Biochemist: The target is a fluoroacetyl-CoA-specific thioesterase-like domain-containing protein from a Rhodobiaceae bacterium: MTSAPDTLIRDVTIDADRVVTFMGPDLRVYGTPFMLADAEMACRDLLLAHLGEGVDSVGVGVQLQHSGAAIEGDTVRVHTRLKSFDGRKADFQVEVFRGDALIGSVGHQRAAVPLDMLRKRVASLVPGKA

The starting binder is a nanobody, numbered sequentially along its chain: DVQLQESGGGSVQAGGSLTLSCTASGLKSDPNTMGWYRQAPGKERELIATITYGGTEMYKDSVQGRFIITRDNTGDNTKSTVTLQMNRLKPEDTAVYYCNTRDDITNTHTWGQGTRVTVSS

The predicted pose of the binder on its target:
Amino acid sequence: MTSAPDTLIRDVTIDADRVVTFMGPDLRVYGTPFMLADAEMACRDLLLAHLGEGVDSVGVGVQLQHSGAAIEGDTVRVHTRLKSFDGRKADFQVEVFRGDALIGSVGHQRAAVPLDMLRKRVASLVPGKA
Amino acid sequence: DVQLQESGGGSVQAGGSLTLSCTASGLKSDPNTMGWYRQAPGKERELIATITYGGTEMYKDSVQGRFIITRDNTGDNTKSTVTLQMNRLKPEDTAVYYCNTRDDITNTHTWGQGTRVTVSS
Repeated sequence: MTSAPDTLIRDVTIDADRVVTFMGPDLRVYGTPFMLADAEMACRDLLLAHLGEGVDSVGVGVQLQHSGAAIEGDTVRVHTRLKSFDGRKADFQVEVFRGDALIGSVGHQRAAVPLDMLRKRVASLVPGKA
Repeated sequence: DVQLQESGGGSVQAGGSLTLSCTASGLKSDPNTMGWYRQAPGKERELIATITYGGTEMYKDSVQGRFIITRDNTGDNTKSTVTLQMNRLKPEDTAVYYCNTRDDITNTHTWGQGTRVTVSS
């Protein structure tokens, strides 16, 4: 059973940690990996409102188009919509704006997971753990 | 255990403003998120606004720009007060508003008793 669509809005200030540095000081723009991180956190936070106690989610897919630039000091607006959620899988659409300009579009999929099960799965990856 | 004290609410005419307040005590050192959900008669409870311990805000699109959430944390990290300033209220904002705190590690929620807000046309 899918949940009704839900839309949440978050403002993100582009700080020094969100700009690329590998092109020199005059080309420090909002980096694609940081746009992805901002979108993922918004999707996770939105989904947590629909999840039960002891349940979180993990990312399972991303489709990102980075179509415009922003620079340090800009505030971008992250529109996050939960398109569907059947209790296990969630599908999101995220749009990132600088003022009125769309600068990013992110499709994102997350899977709900009980935290105790995830902790056990992660623990089994540690070598020598009994 | 986390305990919530809610205050504010009441009745106003459309276009008016109200302020809700919620103080959480007994908070642990885990990161947590506080905010409000609302429920109108016959409708599902919906998230309205949240704010993290570090001050990151999230709003439902229908209230963005009209509602402002702020958070004041005590220095010993066991008590926080959040405030929801509701401006330019509309009859569709009529609902019971529930304060919520969420432990961000365990996704454990604590809910307030609810505060009635009525907006008349």

Where does it sit?

Structural biologist: Its CDR2 and nearby framework lie along the target's D6 to R10. Its CDR3 meets the target's helix around L48 and the following stretch through V55. All structures and binding effects here come from computation rather than measurement.

Biochemist: Take Y59F in CDR2. Y59 makes a backbone-to-backbone hydrogen bond with the target's I9.

Structural biologist: The variant ranks about the same and is not kept. F59 makes the same bond, so the hydroxyl seems dispensable.

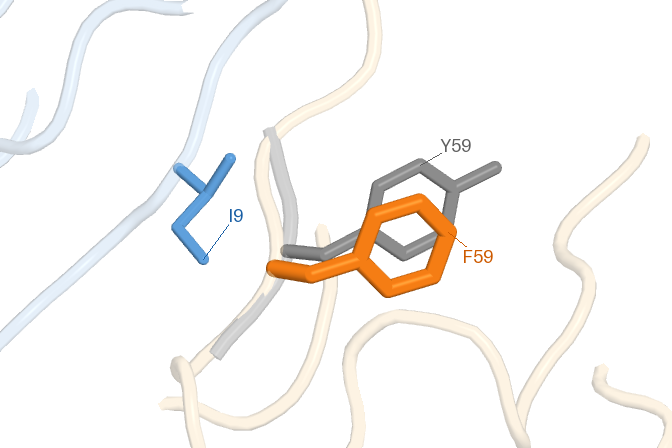
Y59F beside the target's I9, with the old side chain gray, the new one orange and target residues blue. These views use one predicted model apiece and draw its polar contacts as dashes; a bond that most other predictions lack is treated as absent in the text.

Biochemist: What about I105Y in CDR3, where isoleucine only grazes the target's L115 and R119?

Structural biologist: It is predicted to bind better and becomes the best design so far. Tyrosine only grazes them too, but the binder's N107 gains a hydrogen bond to the target's L48 backbone. The ring may help indirectly by settling the loop.

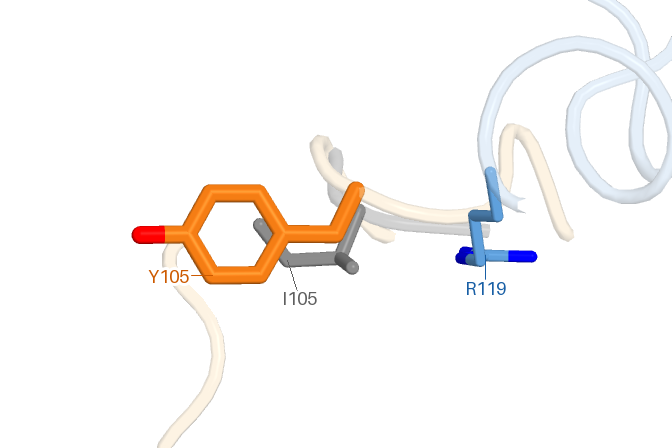
I105Y with the target's R119.

Biochemist: Now R102P with N107P, both in CDR3. R102 forms a salt bridge with the target's D45, near its like-charged R44. N107 hydrogen-bonds to the target backbone at L48, L51, G52 and V55. Both rest against L48.

Structural biologist: The variant ranks far worse, with no reliable placement on the target. Prolines cannot donate those bonds and may distort the loop, though the two effects are inseparable here.

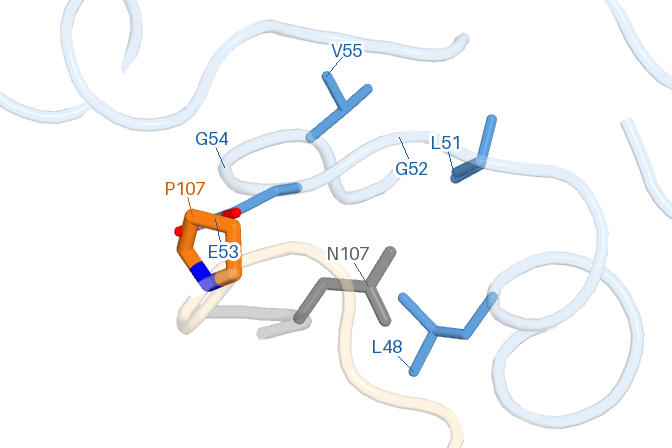
N107P overlaid on the earlier pose, with the target's L48 and L51 through V55.

Biochemist: And P31A, Y105I and N107K? P31 in CDR1 has no consistent contact, Y105 brushes the target's L115 and R119, and N107 bonds to its backbone.

Structural biologist: Together they are predicted to impair binding severely, and the pose becomes uncertain. Reverting position 105 presumably gives up the earlier gain, but isoleucine allowed a pose in the starting design, so suspicion also falls on the other edits.

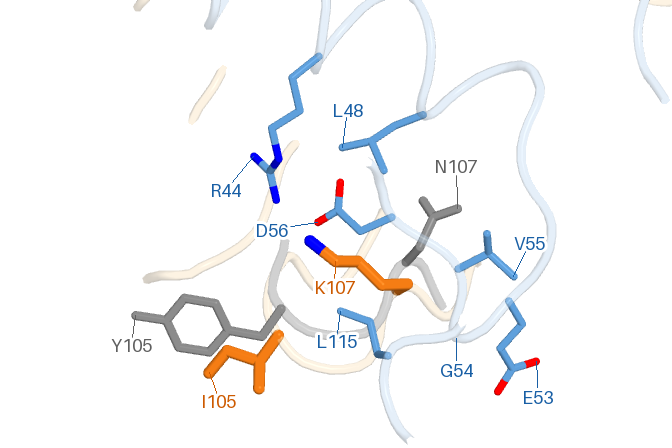
N107K and Y105I overlaid on the earlier pose, near the target's R44, L48 and L115.

Biochemist: What does D104A do? The backbone of this CDR3 aspartate hydrogen-bonds to the target's R44.

Structural biologist: The modelled interaction gets weaker. Alanine hardly reaches R44, and the binder's R102 loses its salt bridge to the target's D45. Although the original bond uses the backbone, the acidic side chain may help position the loop among these arginines.

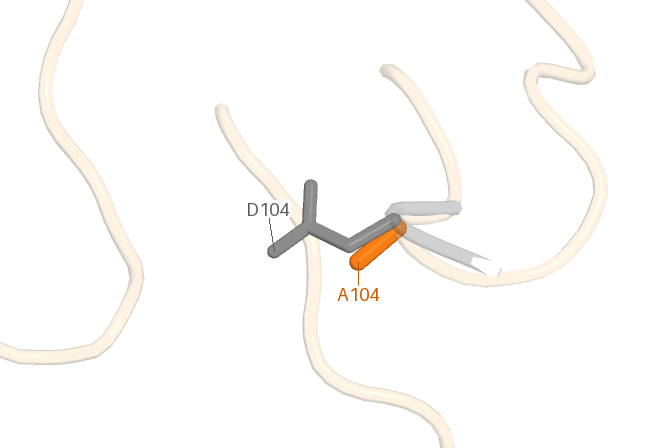
Close-up of D104A, with no target residue near enough to draw.

Biochemist: E57K reverses a charge in CDR2, where glutamate skims the target's I9, R10 and D11.

Structural biologist: The prediction is essentially unchanged, and the edit is set aside. Lysine skims the same residues, so charge here apparently matters little.

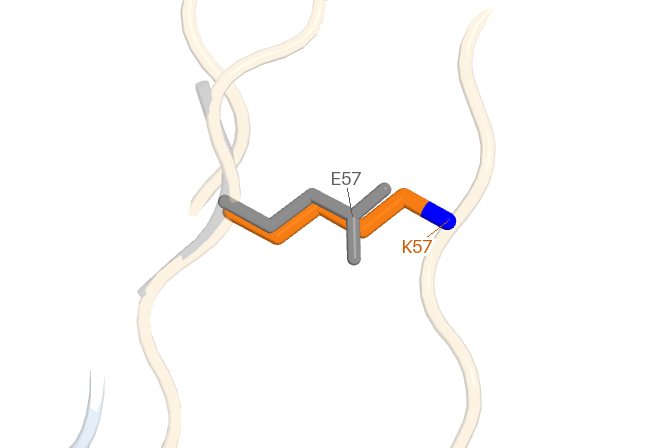
Close-up of E57K, with no target residue within drawing range.

Biochemist: How about R102G alone, removing the side chain that meets the target's D45 and L48?

Structural biologist: It comes out far behind in the prediction, without a dependable pose. Arginine probably matters both for its charged tip and for its hydrocarbon stem against the leucine. Glycine may also loosen the loop.

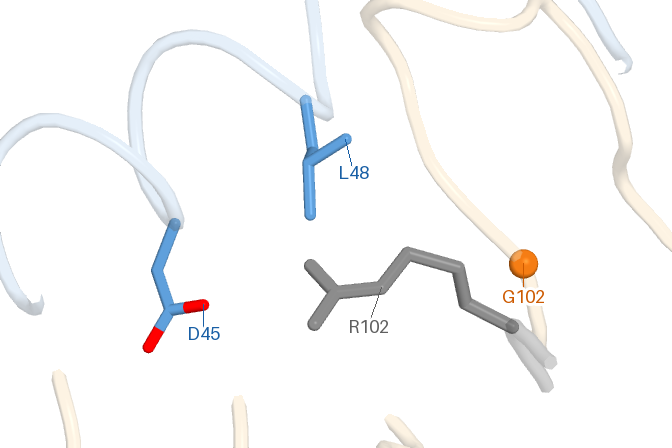
R102G overlaid on the earlier pose, with the target's D45 and L48.

Biochemist: And N107K alone, replacing the amide that bonds to the target backbone from L48 to V55?

Structural biologist: It is predicted to bind far worse, and no convincing arrangement emerges. A short amide can both donate and accept hydrogen bonds, which seems to suit backbone exposed at the helix end. Lysine is longer and only donates. This edit could by itself account for the result with P31A and Y105I.

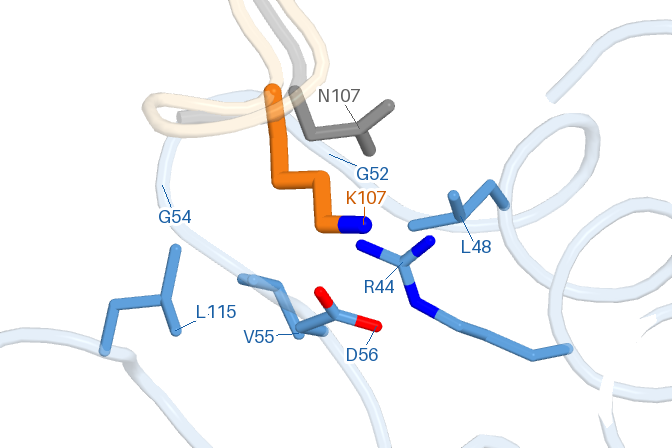
N107K overlaid on the earlier pose, near the target's L48, G52, G54 and V55.

Biochemist: Consider D104T with T106I. These CDR3 residues use their backbones to bond to the target's R44 and G54, respectively.

Structural biologist: The pair ranks far worse and cannot be placed with confidence. Losing the aspartate already looks costly, and a bulkier, nonpolar residue at 106 might add to that, but its share is unknown.

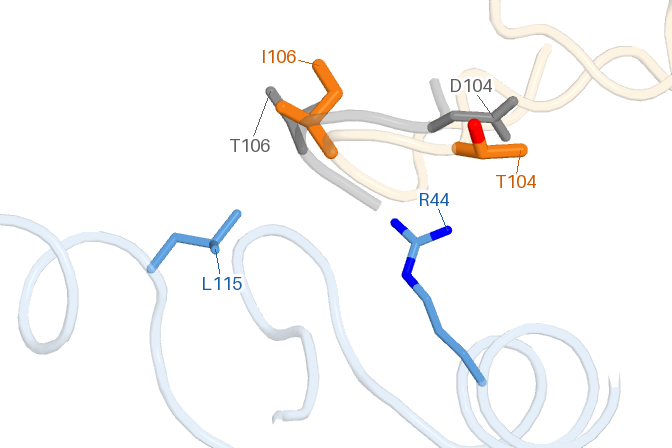
T106I and D104T with the target's R44 and L115.

Biochemist: What about Y59F, N107G and T108S? Y59 pairs with the target's I9, N107 bonds around the helix end, and T108 in CDR3 packs against and hydrogen-bonds to the target's E53.

Structural biologist: The variant comes out behind in the prediction. F59 keeps its bond, G107 pairs with the target's G54 backbone, and S108 only brushes E53 and G54. The binder's R102 trades the target's D45 for D56 and the V55 backbone, while the binder's D104 and T106 lose their bonds. Framework L47 gains contact with the target's A49. CDR3 appears to resettle less favorably, plausibly for lack of the asparagine.

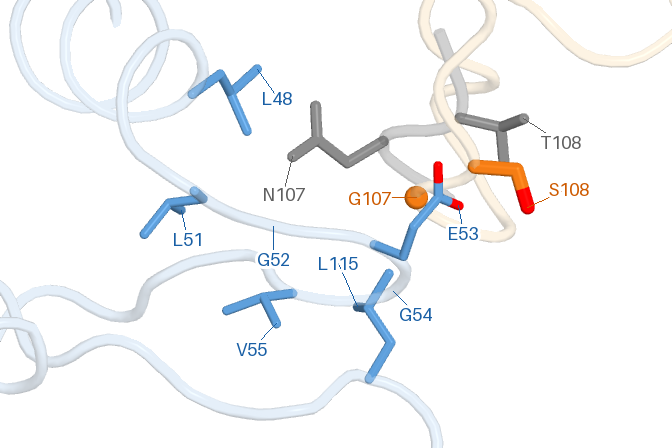
N107G and T108S with the target's L48, L51 through V55, and L115.

Biochemist: Then E57K with N107R, changing a glancing contact near the target's R10 and the amide beside its L48?

Structural biologist: Predicted binding is much worse, with no trustworthy pose. E57K alone was neutral, which points to arginine. Like lysine, it is probably too long to replace the amide.

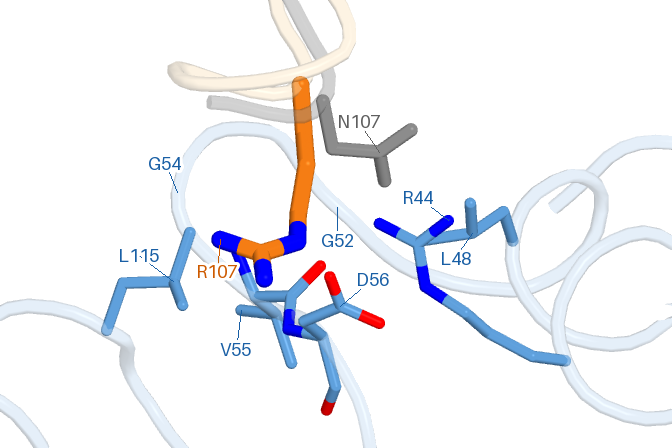
N107R overlaid on the earlier pose, near the target's L48, G52, G54 and V55.

Biochemist: How do Y53R and T108K fare? Y53 in CDR2 has no lasting contact, while T108 packs against and bonds to the target's E53.

Structural biologist: The modelled interaction gets stronger, and both edits enter the best design so far. The binder's R53 still has no stable partner, and K108 lies against the target's E53 without the hydrogen bond. Added positive charge may suit this acidic neighborhood, but neither edit forms a salt bridge or can be credited alone.

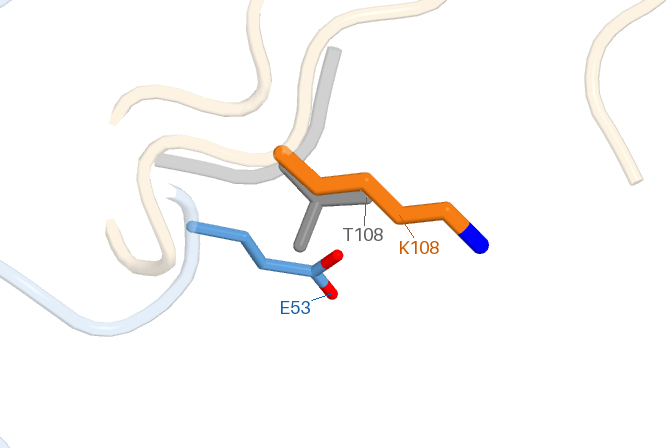
T108K with the target's E53.

Biochemist: What does N107K do on this background? N107 still bonds to the target backbone and leans on L48.

Structural biologist: It ranks far worse. The lysine finds no persistent contact and the nanobody shifts. Its Y37, L47 and M58 leave the target's A49, L8 and A42, respectively, with L47 and M58 moving onto the target's P5. The asparagine seems to help hold the whole pose.

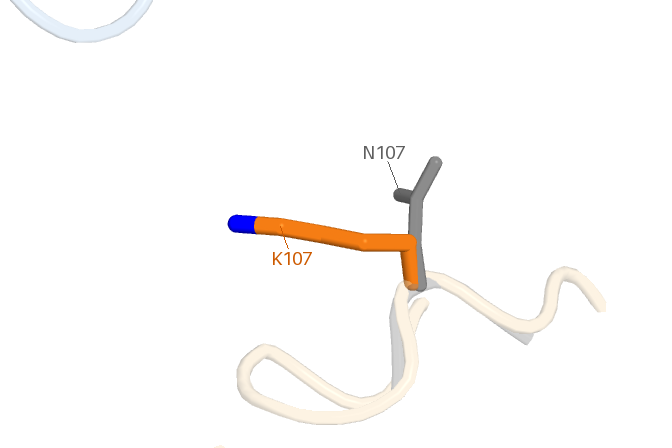
N107K with the previous binder overlaid on the variant's pose and no target residue near enough to draw.

Biochemist: Take D104Q with Y105W. D104 bonds to the target's R44, and Y105 lightly touches its L115 and R119.

Structural biologist: The modelled interaction gets much weaker. Q104 has no regular contact, and W105 touches as lightly as tyrosine. The binder's R102 loses its salt bridge, and its H109 bonds to the target's L48 backbone in place of N107. The lost bridge echoes D104A, implicating the aspartate, though tryptophan may contribute.

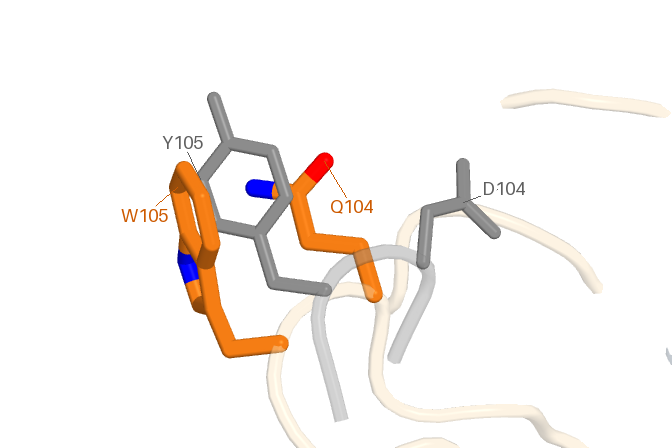
Close-up of Y105W and D104Q, with no target residue near enough to draw.

Biochemist: And Y59P, D104E and Y105K? The original residues pair with the target's I9, bond to its R44 and graze its L115 and R119, respectively.

Structural biologist: They are predicted to impair binding greatly, leaving the pose unresolved. Proline lacks a backbone NH and could disrupt the pairing, so we cannot tell whether glutamate alone would substitute for aspartate.

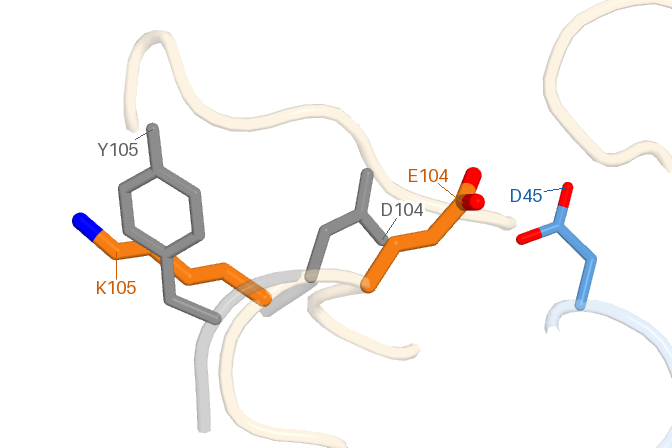
D104E and Y105K with the target's D45.

Biochemist: What of Y59W, R102Y and Y105D? Y59 pairs with the target's I9, R102 meets its D45 and L48, and Y105 skims its L115 and R119.

Structural biologist: This variant falls far behind in the prediction and has no credible pose. Tyrosine cannot make arginine's salt bridge, a likely cause given R102G, but the other edits may also count.

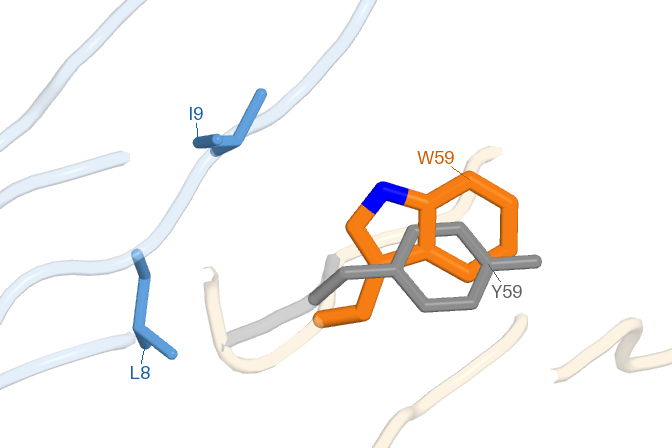
Y59W with the target's L8 and I9.

Biochemist: Consider D104S, Y105N and N107Q. These replace the residues bonding to the target's R44, brushing its L115 and R119, and gripping the helix end.

Structural biologist: The variant is predicted to bind far worse, with its placement uncertain. Glutamine keeps the amide but may overshoot by a carbon. With the aspartate and tyrosine also gone, that remains a guess.

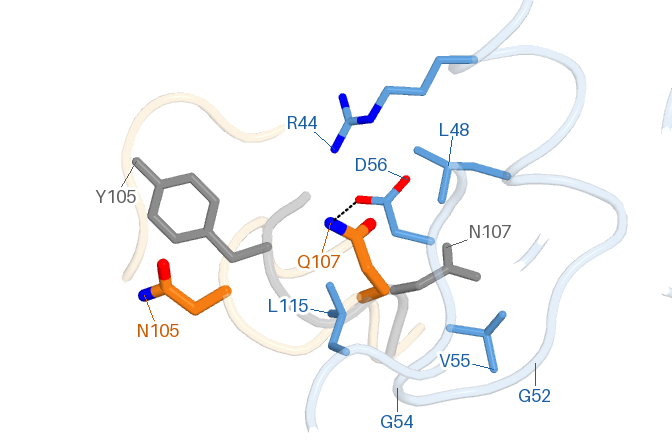
N107Q and Y105N near the target's R44, L48, G54 and L115.

Biochemist: How about T52S, T56S and Y59F in CDR2? T52 has no consistent contact, T56 rests on the target's R10, and Y59 pairs with its I9.

Structural biologist: The variant comes out ahead in the prediction, and all three edits are kept. S52 remains without a steady partner, F59 preserves the pairing, and S56 now hydrogen-bonds to R10. Dropping a methyl may free the hydroxyl to reach it. Y59F was neutral earlier, which points toward the serines without separating them.

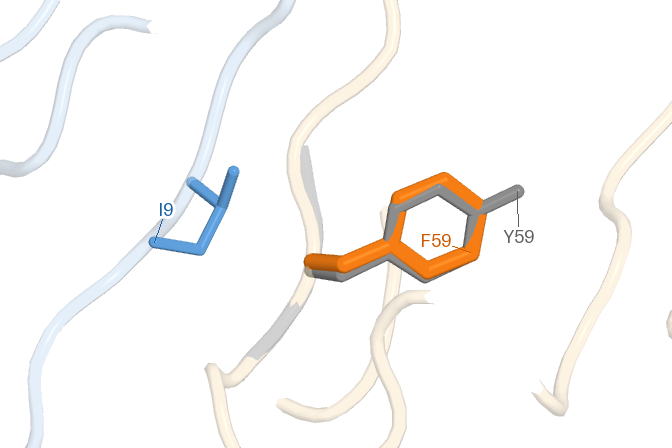
Y59F beside the target's I9.

Biochemist: Which design is best overall?

Structural biologist: That one, carrying T52S, Y53R, T56S, Y59F, I105Y and T108K. It ranks far better than the start and has a confidently predicted interface: DVQLQESGGGSVQAGGSLTLSCTASGLKSDPNTMGWYRQAPGKERELIATISRGGSEMFKDSVQGRFIITRDNTGDNTKSTVTLQMNRLKPEDTAVYYCNTRDDYTNKHTWGQGTRVTVSS

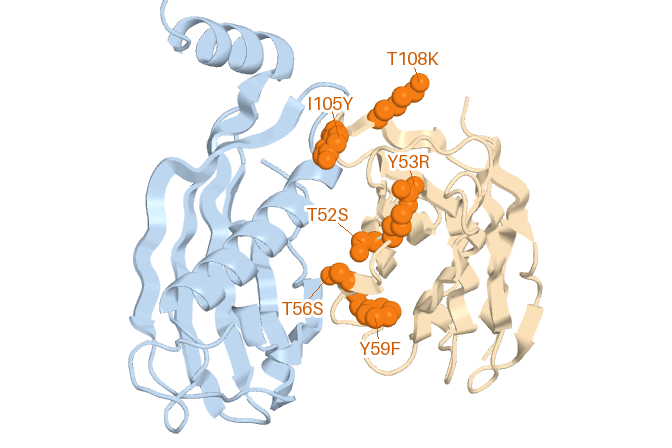
The final complex, with the target pale blue, the binder pale orange and side chains changed from the start as orange spheres.

Biochemist: So what does this target want from a binder?

Structural biologist: The predictions favor a two-part grip. In CDR3, they favor asparagine at 107 for the target backbone at the helix end, arginine at 102 for its D45 and L48, and aspartate at 104 near its R44. Tyrosine at 105 beats isoleucine, T106 pairs with the target's G54, and lysine is accommodated at 108 beside its E53.

Along the target's strand, they favor backbone bonds from binder positions 57, 59 and 61 to R10, I9 and T7, a small hydroxyl at 56 near R10, and K60 opposite the target's D6. Tyrosine or phenylalanine serves at 59, and either charge at 57. The binder's Y37, L47 and M58 cover the target's nonpolar A49, L8 and A42, though those positions were never varied.

The predictions argue against losing R102 or D104, against long basic side chains at 107 and, less conclusively, against prolines at the hydrogen-bonding positions.